The target is an ANTAR domain-containing protein from Nocardiaceae, or possibly one domain of it: MSQQSTDRHPASTSHASSLAEFARSLRDTRRSMPETISEILRTAIRLIPGATVGCVTTVSKGERTVVASTDPVAEELCRLQYELDEGPIPTEVRHFDVVVSDDLTSEPRWPEFAVLAVGEGFKSLAAFQLYSNADDLGALVFYSDEPGAFDADAVEIGEALAAHAAIAMLGARDNEQFRAGLASRDIIGQAKGMIMERYDLDAVQAFELLAKLSQQQNLPLHRVARDLVETDHPTNSTF

The starting design is a 72-residue minibinder: SEERLRRLYSEENLRRSSNIELLLLFNALDMLYERGEVSEELFEELIEVVEKVMEENGVPVPDYEWKRRRRR

Here is the predicted structure of the unmutated complex.
């Protein structure tokens, strides 16, 4: 076995096995994105010693919202970071994949946020950027009531879970766009059927007429199709 | 059939049609004529009525050169 010596990770085999089992469970269930994120957070609390609570935020058109959290205090600390314009999410995560504070009682980067977090009983944190290509999707943040809870092994686990969270969030966005595309094709089919029935034409001829109208009106096919369907058959909730 | 076309292209039906429906009816008749599915006599009769209603409604009649020659 020639390559065991080149990629040595002291605890990677136990982490990799647990993460692999978790990844398979995510694909098999087809949970909603918030449910998937909640499961990721629960898994992180189970796998990272000392991790007490966690939170995931998302970014859409410049607005940040909380997708899921394990405890209302984690959600509030995420919101407080934005109110203060201080903390791992607003100041660090956009520049670094991972941000760790080993001891919040002596954290110079975020003096006001750190005091509030310590006031809630937390002594360390780790934050992970969620991104795809150039897009910032959000952040995954964990807090601990112990200093130094997020060592290299914890960071490795957190990075893997962050990748799964990013995939889940990206998939949810693609599903919304895919569903919109299906709706457009449905109305085009309705218009084709109407043209075929009314004018005694075949499907090819009906589509050619829709395409010609689209060109003549300088409108997308689905808008022309909708205009025809709504003019001839006003919206009827029954099929 | 000829009976169906005469109903679809009746002046009464055309005057009840929206502007996009009028344009559809114009294009459909043109397509049927090009395919030889409407006689020249029926085409000339129906296309003149469609163009009349389109003009009254302010719908631009498509600029097809063969149609201009047939509007005598």
């Amino acid at each position: 076995m020639s390559q065991q010596s080149t990629d040595r990770h002291p605890a990677s085999t136990s982490h990799a096995s647990s993460l692999a089992e978790f990844a398979r469970s995510l694909r098999d269930t087809r949970r909603s994105m918030p449910e998937t994120i909640s499961e990721i957070l629960r898994t992180a609390i189970r796998l990272i010693p000392g991790a007490t609570v966690g939170c995931v935020t998302t970014v859409s058109k410049g607005e940040r919202t909380v997708v899921a959290s394990t405890d209302p205090v984690a959600e509030e600390l995420c919101r407080l970071q934005y109110e203060l314009d201080e903390g791992p999410i607003p100041t660090e995560v956009r520049h670094f994949d991972v941000v760790v504070s080993d001891d919040l009682t002596s954290e110079p980067r975020w003096p006001e946020f750190a005091v509030l977090a310590v006031g809630e009983g937390f002594k360390s944190l780790a934050a992970f950027q969620l991104y795809s290509n150039a897009d910032d999707l959000g952040a995954l943040v964990f807090y601990s009531d112990e200093p130094g809870a997020f060592d290299a092994d914890a960071v490795e686990i957190g990075e893997a879970l962050a990748a799964h969270a990013a995939i889940a969030m990206l998939g949810a966005r693609d599903n919304e766009q895919f569903r919109a595309g299906l709706a457009s094709r449905d109305i085009i089919g309705q218009a084709k059927g109407m043209i075929m029935e009314r004018y005694d034409l075949d499907a090819v001829q009906a589509f050619e007429l829709l395409a010609k109208l689209s060109q003549q009106q300088n409108l997308p096919l689905h808008r022309v199709a909708r205009d025809l369907v709504e003019t001839d058959h006003p919206t009827n909730s029954t099929f | 059939s000829e009976e169906r076309l005469r109903r679809l292209y009746s002046e009464e039906n055309l005057r009840r049609s929206s502007n996009i429906e009028l344009l559809l009816l114009f294009n459909a008749l043109d397509m049927l004529y090009e395919r030889g599915e409407v006689s020249e006599e029926l085409f000339e009769e129906l296309i003149e009525v469609v163009e009349k209603v389109m003009e009254e409604n302010g719908v631009p009649v498509p600029d097809y050169e063969w149609k201009r020659r047939r509007r005598r």

The site is a mostly helical patch of the target, running from Ile195 to Thr231. Its hydrophobic residues Ile195, Tyr199, Leu209, Leu213 and Leu228 lie among polar ones such as Arg198, Gln205, Lys212 and Gln216. The binder lays its third helix across this patch, while its first helix meets Arg198 and Tyr199.

All structures and binding outcomes here are computational predictions, with no experimental measurement behind them. Each round applies swaps to the running best, initially the starting design. Swaps are always in the binder, and residues numbered above 72 always belong to the target.

## Round 1

What does p.Leu24Ala + p.Tyr64Val do to the starting design?

Prediction: The variant scores about level with it, and the start remains the running best. Leu24, on the third helix, reaches target Ile195, Tyr199, Leu209, Leu213 and Leu228, whereas alanine keeps only Tyr199. Loop residue 64 loses a faint touch. New contacts from binder Met31 and Pro62 may compensate for the smaller side chain.

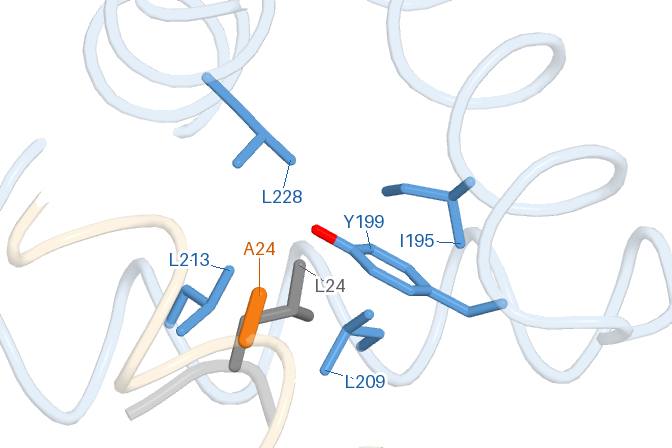
The p.Leu24Ala swap near target Ile195, Tyr199, Leu209, Leu213 and Leu228, with the old side chain gray, the new one orange and target residues blue. In every panel, a dashed line is a polar contact in that particular model; the description keeps to bonds found in a majority of the models.

## Round 2

How does p.Arg4His + p.Ala28Asp fare?

Prediction: It scores far below the running best, and the binder cannot be placed with confidence. Arg4, on the first helix, had hydrogen-bonded to the backbone of target Glu197 and Arg198, which histidine may be too short to reach. Aspartate puts a charge where Ala28, on the third helix, met hydrophobic Leu209. Either could be responsible.

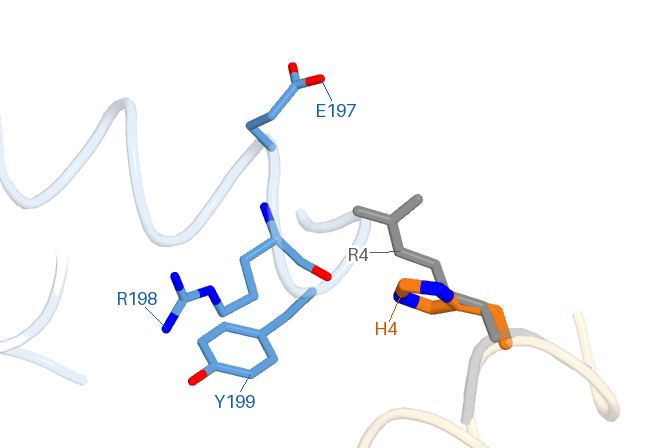
The p.Arg4His swap near target Glu197, Arg198 and Tyr199, with the variant laid onto the earlier pose.

## Round 3

What follows from p.Leu8Val + p.Asn27Lys + p.Glu37Arg?

Prediction: The design scores below the running best. It also docks differently: Val8 meets target Glu120 and Gly121, Lys27 meets Val115, and loop residue Arg37 forms salt bridges with Glu76 and Glu83. Originally, Leu8 lay against Arg198 and Tyr199, and Asn27 hydrogen-bonded to Gln216 beside Lys212. The added positive charge may favor the acidic surface instead.

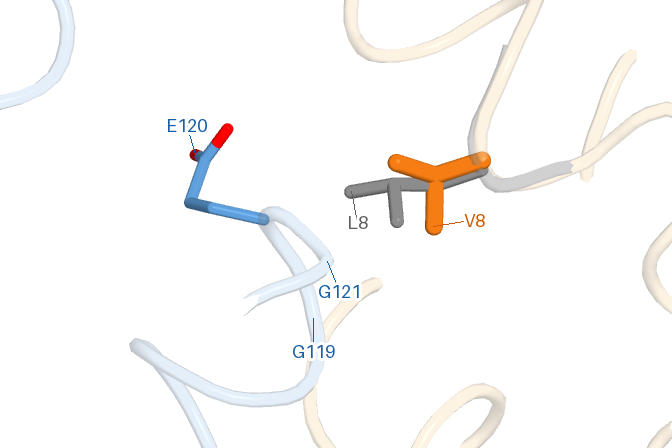
The p.Leu8Val swap near target Gly119, Glu120 and Gly121, with the old binder laid onto the new pose.

## Round 4

Where does p.Leu8Ile + p.Ile20Val land?

Prediction: Below the running best is where it scores. Ile8 retains target Arg198 and Tyr199, and Val20, early in the third helix, keeps Leu228 and adds Asp227. These contacts do not explain the decline.

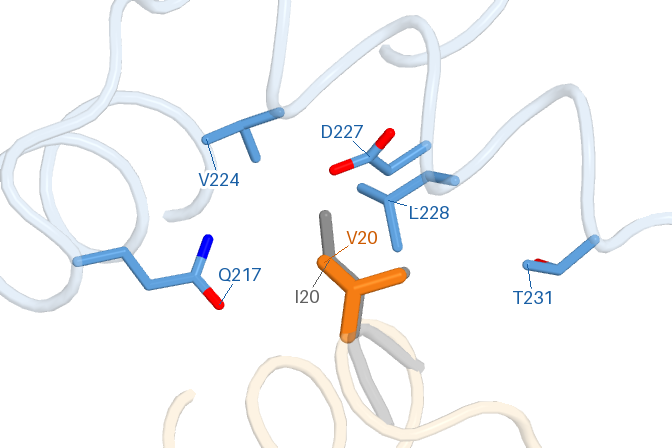
The p.Ile20Val swap near target Gln217, Val224, Asp227, Leu228 and Thr231, with the old binder laid onto the new pose.

## Round 5

What is the effect of p.Leu24Val + p.Leu25Val + p.Leu32Phe?

Prediction: The variant scores below the running best, with no reliable docking. Leu24 had covered the hydrophobic patch, Leu25 rested on target Tyr199, and Leu32 grazed Leu201. Valine branches close to the backbone and suits helices less well than leucine, so adjacent valines may unsettle the third helix, though Phe32 could also contribute.

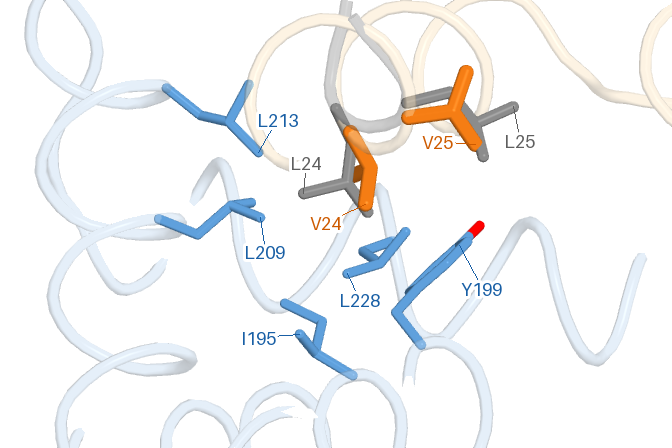
The p.Leu24Val and p.Leu25Val swaps near target Ile195, Tyr199, Leu209, Leu213 and Leu228.

## Round 6

How does p.Tyr9Val + p.Glu21Asp + p.Tyr64Gly compare?

Prediction: It scores above the running best and takes its place. Asp21, on the third helix, preserves the salt bridge to target Arg198 without glutamate's close approach to negatively charged Asp232, which plausibly eases repulsion. Position 9 has no lasting target contact before or after, and position 64 loses its faint one. The credit cannot be assigned to one swap.

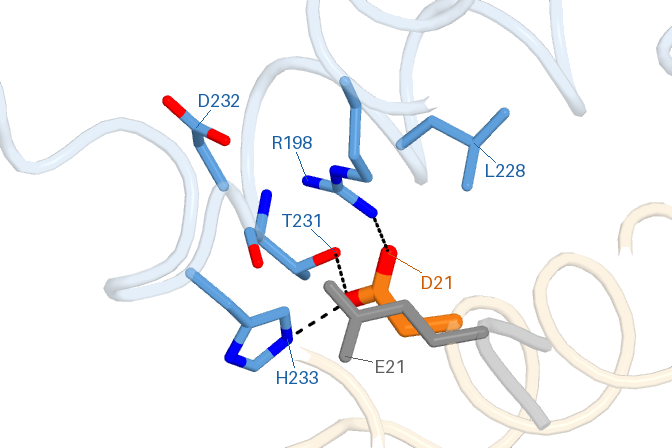
The p.Glu21Asp swap near target Arg198, Leu228, Thr231, Asp232 and His233.

## Round 7

What comes of p.Leu8Val + p.Leu25Phe + p.Asp30Glu?

Prediction: This combination scores below the new running best. On the third helix, Phe25 adds contact with target Arg198 and Glu30 gains a salt bridge to Lys212. However, the shorter Val8 loses Tyr199, and binder Leu23 loses Gln217. Those losses may outweigh the additions.

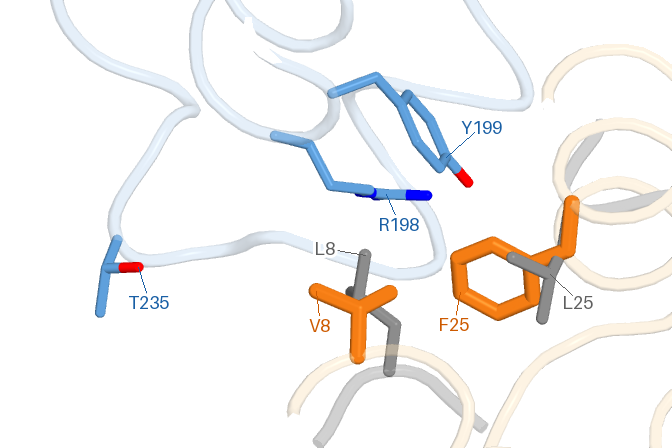
The p.Leu8Val and p.Leu25Phe swaps near target Arg198, Tyr199 and Thr235.

## Round 8

What happens with p.Leu24Ile + p.Pro62Gln?

Prediction: The design scores far below the running best, and its placement becomes uncertain. Isoleucine matches leucine in size but branches earlier, which may fit poorly among target Ile195, Leu209 and Leu213. Pro62 only brushed Gln216, but replacing a rigid proline could also alter the binder's loop.

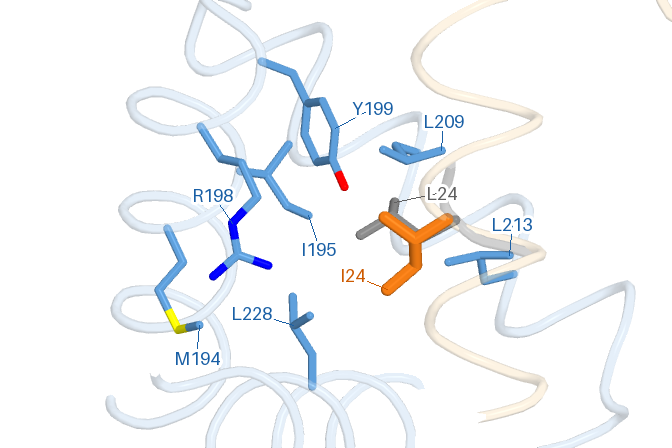
The p.Leu24Ile swap near target Met194, Ile195, Arg198, Tyr199, Leu209, Leu213 and Leu228.

## Round 9

How does the binder respond to p.Leu25Ala + p.Asp63Glu?

Prediction: Scoring above the running best, this variant is carried forward. Leu25 lay against target Tyr199, which alanine only skims, and binder Leu5 now reaches that ring. Binder Ile20 trades Val224 for Gln217. Trimming position 25 may let the helices settle differently, although loop position 63, without lasting target contact in either form, could act indirectly.

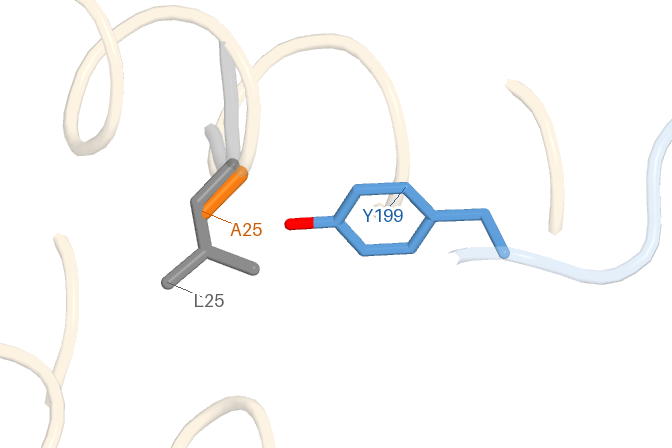
The p.Leu25Ala swap beside target Tyr199.

## Round 10

What does p.Asn13His + p.Ile20Met + p.Met31Asn bring?

Prediction: The result scores below the running best. Position 13, on the second helix, remains clear of the target, and Met20 keeps isoleucine's partners while adding Val224. On the third helix, Met31 had lain along target Gln205 and Leu209, whereas the short, polar Asn31 only grazes Leu201 and Leu209. That lost cover is a plausible cause.

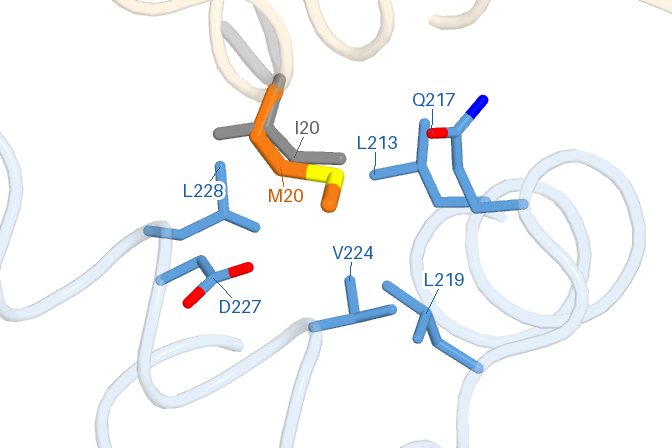
The p.Ile20Met swap near target Leu213, Gln217, Leu219, Val224, Asp227 and Leu228.

## Round 11

Where does p.Asn13Tyr + p.Ala25Gln + p.Ala28Gly leave the design?

Prediction: It scores far below the running best. Tyr13 just reaches target Arg198 and Asp232, and Gln25 gains a hydrogen bond to Tyr199. Yet Gly28 loosens alanine's contact with that ring, and binder Leu5 and Leu8 lose it altogether. Poorer hydrophobic cover of Tyr199, along with glycine's tendency to weaken helices, could explain the fall.

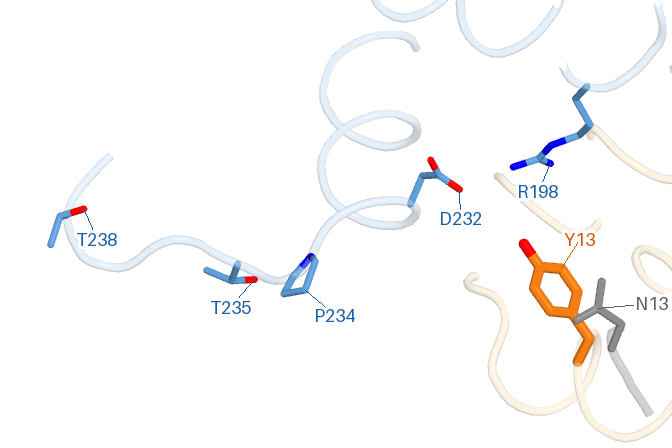
The p.Asn13Tyr swap near target Arg198, Asp232, Pro234, Thr235 and Thr238.

## Round 12

How does p.Asp21Lys + p.Ala28Tyr turn out?

Prediction: The pair scores below the running best. Lys21 gives up aspartate's salt bridge to target Arg198 and its hydrogen bond to Thr231. Tyr28 extends from Tyr199 to Leu201 and Leu209, while binder Leu5 loses Tyr199. The charge reversal is a likely cost, though the bulky ring may share the blame.

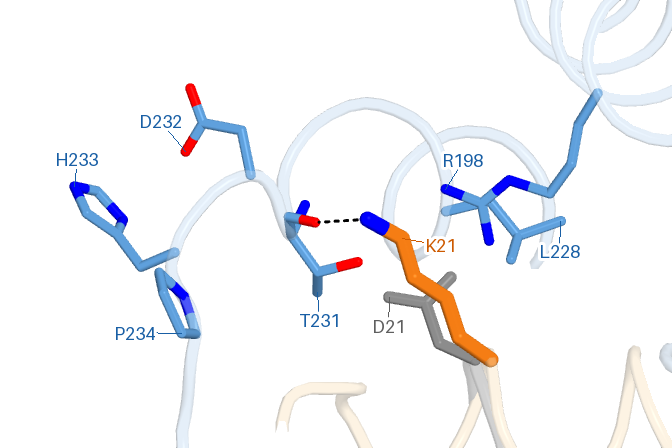
The p.Asp21Lys swap near target Arg198, Leu228, Thr231, Asp232, His233 and Pro234.

## Round 13

What is the outcome of p.Leu24Ala + p.Arg35Thr?

Prediction: This design scores below the running best. Ala24 only skims the hydrophobic patch, and Thr35, late in the third helix, retains little of arginine's contact with target Gln205. Binder Ser1 and Arg4 gain bonds to Asp200, apparently without making up the difference. Since Ala24 was tolerated in round 1, either its cost depends on context or Thr35 accounts for the drop.

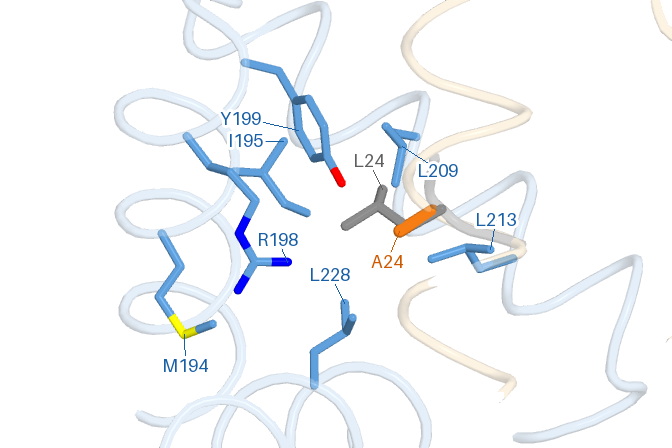
The p.Leu24Ala swap near target Met194, Ile195, Arg198, Tyr199, Leu209, Leu213 and Leu228.

## Round 14

What does p.Ala28Val + p.Arg35Glu change?

Prediction: The variant scores above the running best and replaces it. Valine keeps alanine's contact with target Tyr199 and also reaches Leu209, a modest hydrophobic addition that seems to suit the space. Glu35 hydrogen-bonds to Gln205, where arginine simply rested, although it sits near the like charge of Glu208. Either swap, or both, may supply the gain.

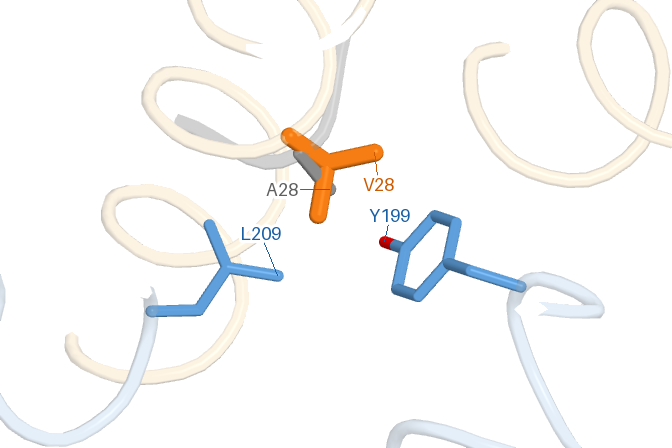
The p.Ala28Val swap near target Tyr199 and Leu209.

## Round 15

How does p.Arg7Phe + p.Leu24Phe perform?

Prediction: It scores far below the running best. Position 7, on the first helix, has no lasting target contact either way. Phe24 stays on the hydrophobic patch but exchanges target Leu213 for Leu228, and binder Asp21 loses its salt bridge to Arg198. The larger ring may shift the third helix, a cost that new polar contacts from Asp30 and Glu37 apparently cannot repay.

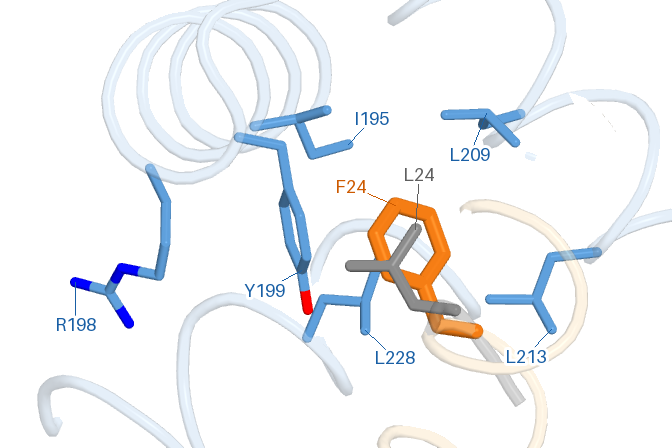
The p.Leu24Phe swap near target Ile195, Arg198, Tyr199, Leu209, Leu213 and Leu228.

## Round 16

What results from p.Arg4Phe + p.Leu8Tyr + p.Met31Asn?

Prediction: Together they score far below the running best. Phe4 lies against target Asp200 but cannot make arginine's hydrogen bonds to the backbone of Glu197 and Arg198. Tyr8 keeps leucine's partners and adds Phe239. Asn31 bonds to Lys212 but leaves Gln205 and Leu209, and binder Glu35 loses its bond to Gln205. The interface seems to loosen at both ends.

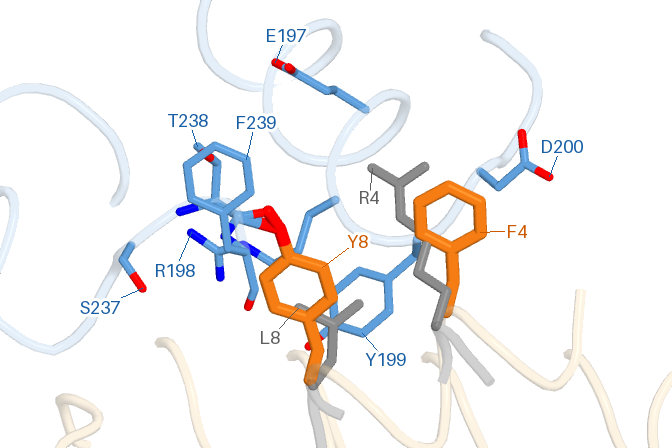
The p.Leu8Tyr and p.Arg4Phe swaps near target Glu197, Arg198, Tyr199, Asp200, Ser237, Thr238 and Phe239, with the old binder laid onto the new pose.

## Round 17

What becomes of the design with p.Leu8Tyr + p.Leu24Gln + p.Ala25Arg?

Prediction: The variant scores far below the running best, and no dependable binding arrangement emerges. Glutamine brings a polar group to the hydrophobic patch that Leu24 covered. Arg25 and Tyr8 both add bulk near target Tyr199, so crowding may compound the mismatch.

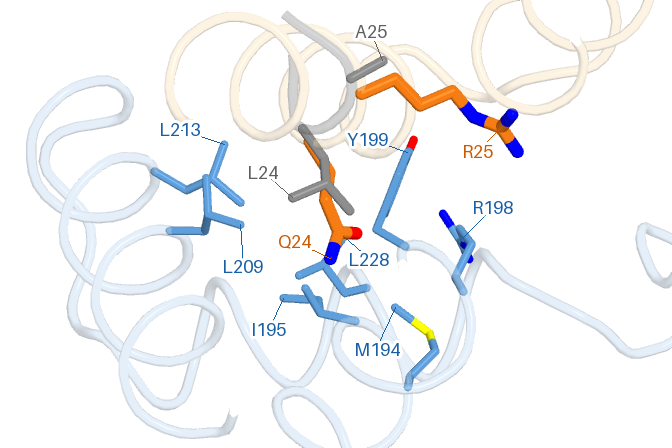
The p.Leu24Gln and p.Ala25Arg swaps near target Met194, Ile195, Arg198, Tyr199, Leu209, Leu213 and Leu228, with the variant laid onto the earlier pose.

## Round 18

How does p.Arg4Asn + p.Ile20Met + p.Leu24Ser measure up?

Prediction: It scores far below the running best, without a trustworthy placement on the target. Asparagine probably falls short of the backbone that Arg4 bonded, and small, polar serine is a poor match for Leu24's hydrophobic partners. Met20, replacing the isoleucine beside target Gln217, Asp227 and Leu228, still made contact in round 10, so it seems the less likely cause.

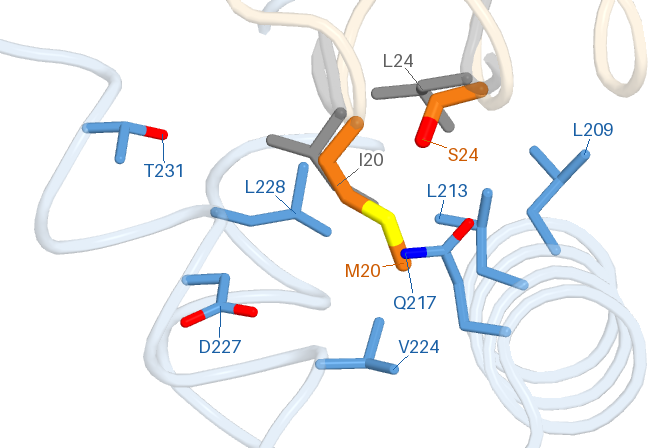
The p.Leu24Ser and p.Ile20Met swaps near target Leu209, Leu213, Gln217, Val224, Asp227, Leu228 and Thr231, with the variant laid onto the earlier pose.

## The overall best

The best design comes from round 14 and carries p.Tyr9Val + p.Glu21Asp + p.Leu25Ala + p.Ala28Val + p.Arg35Glu + p.Asp63Glu + p.Tyr64Gly. It scores far above the start, and its predicted interface is confident.

Its sequence is: SEERLRRLVSEENLRRSSNIDLLLAFNVLDMLYEEGEVSEELFEELIEVVEKVMEENGVPVPEGEWKRRRRR

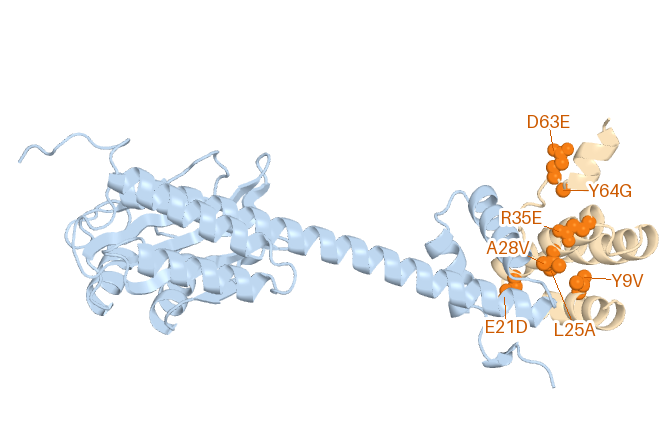
The whole final complex, with the target pale blue, the binder pale orange and side chains that differ from the start as orange spheres.

## What this target wants

Because swaps always came in groups, each preference is an inference. The predictions favor a hydrophobic helix face centred on binder Leu24, against target Ile195, Tyr199, Leu209 and Leu213. Ile20, Leu23 and Met31 extend that face, with a small alanine at 25 and a compact valine at 28. From the first helix, Leu5 and Leu8 cover Tyr199.

Around the edge, the predictions favor Arg4 reaching the target backbone at Glu197 and Arg198, a short acid at 21 pairing with Arg198, and hydrogen bonds from Asn27 to Gln216 and Glu35 to Gln205. Binder Glu65 adds a salt bridge to Lys212.

They disfavor designs with polar, aromatic or early-branching side chains at 24, where only alanine ever holds level. Also best avoided are replacing Arg4, lysine at 21, long side chains at 25, aspartate or glycine at 28, and asparagine at 31. Extra contacts alone do not ensure better predicted binding, especially when cover of Tyr199 or the pairing with Arg198 is lost.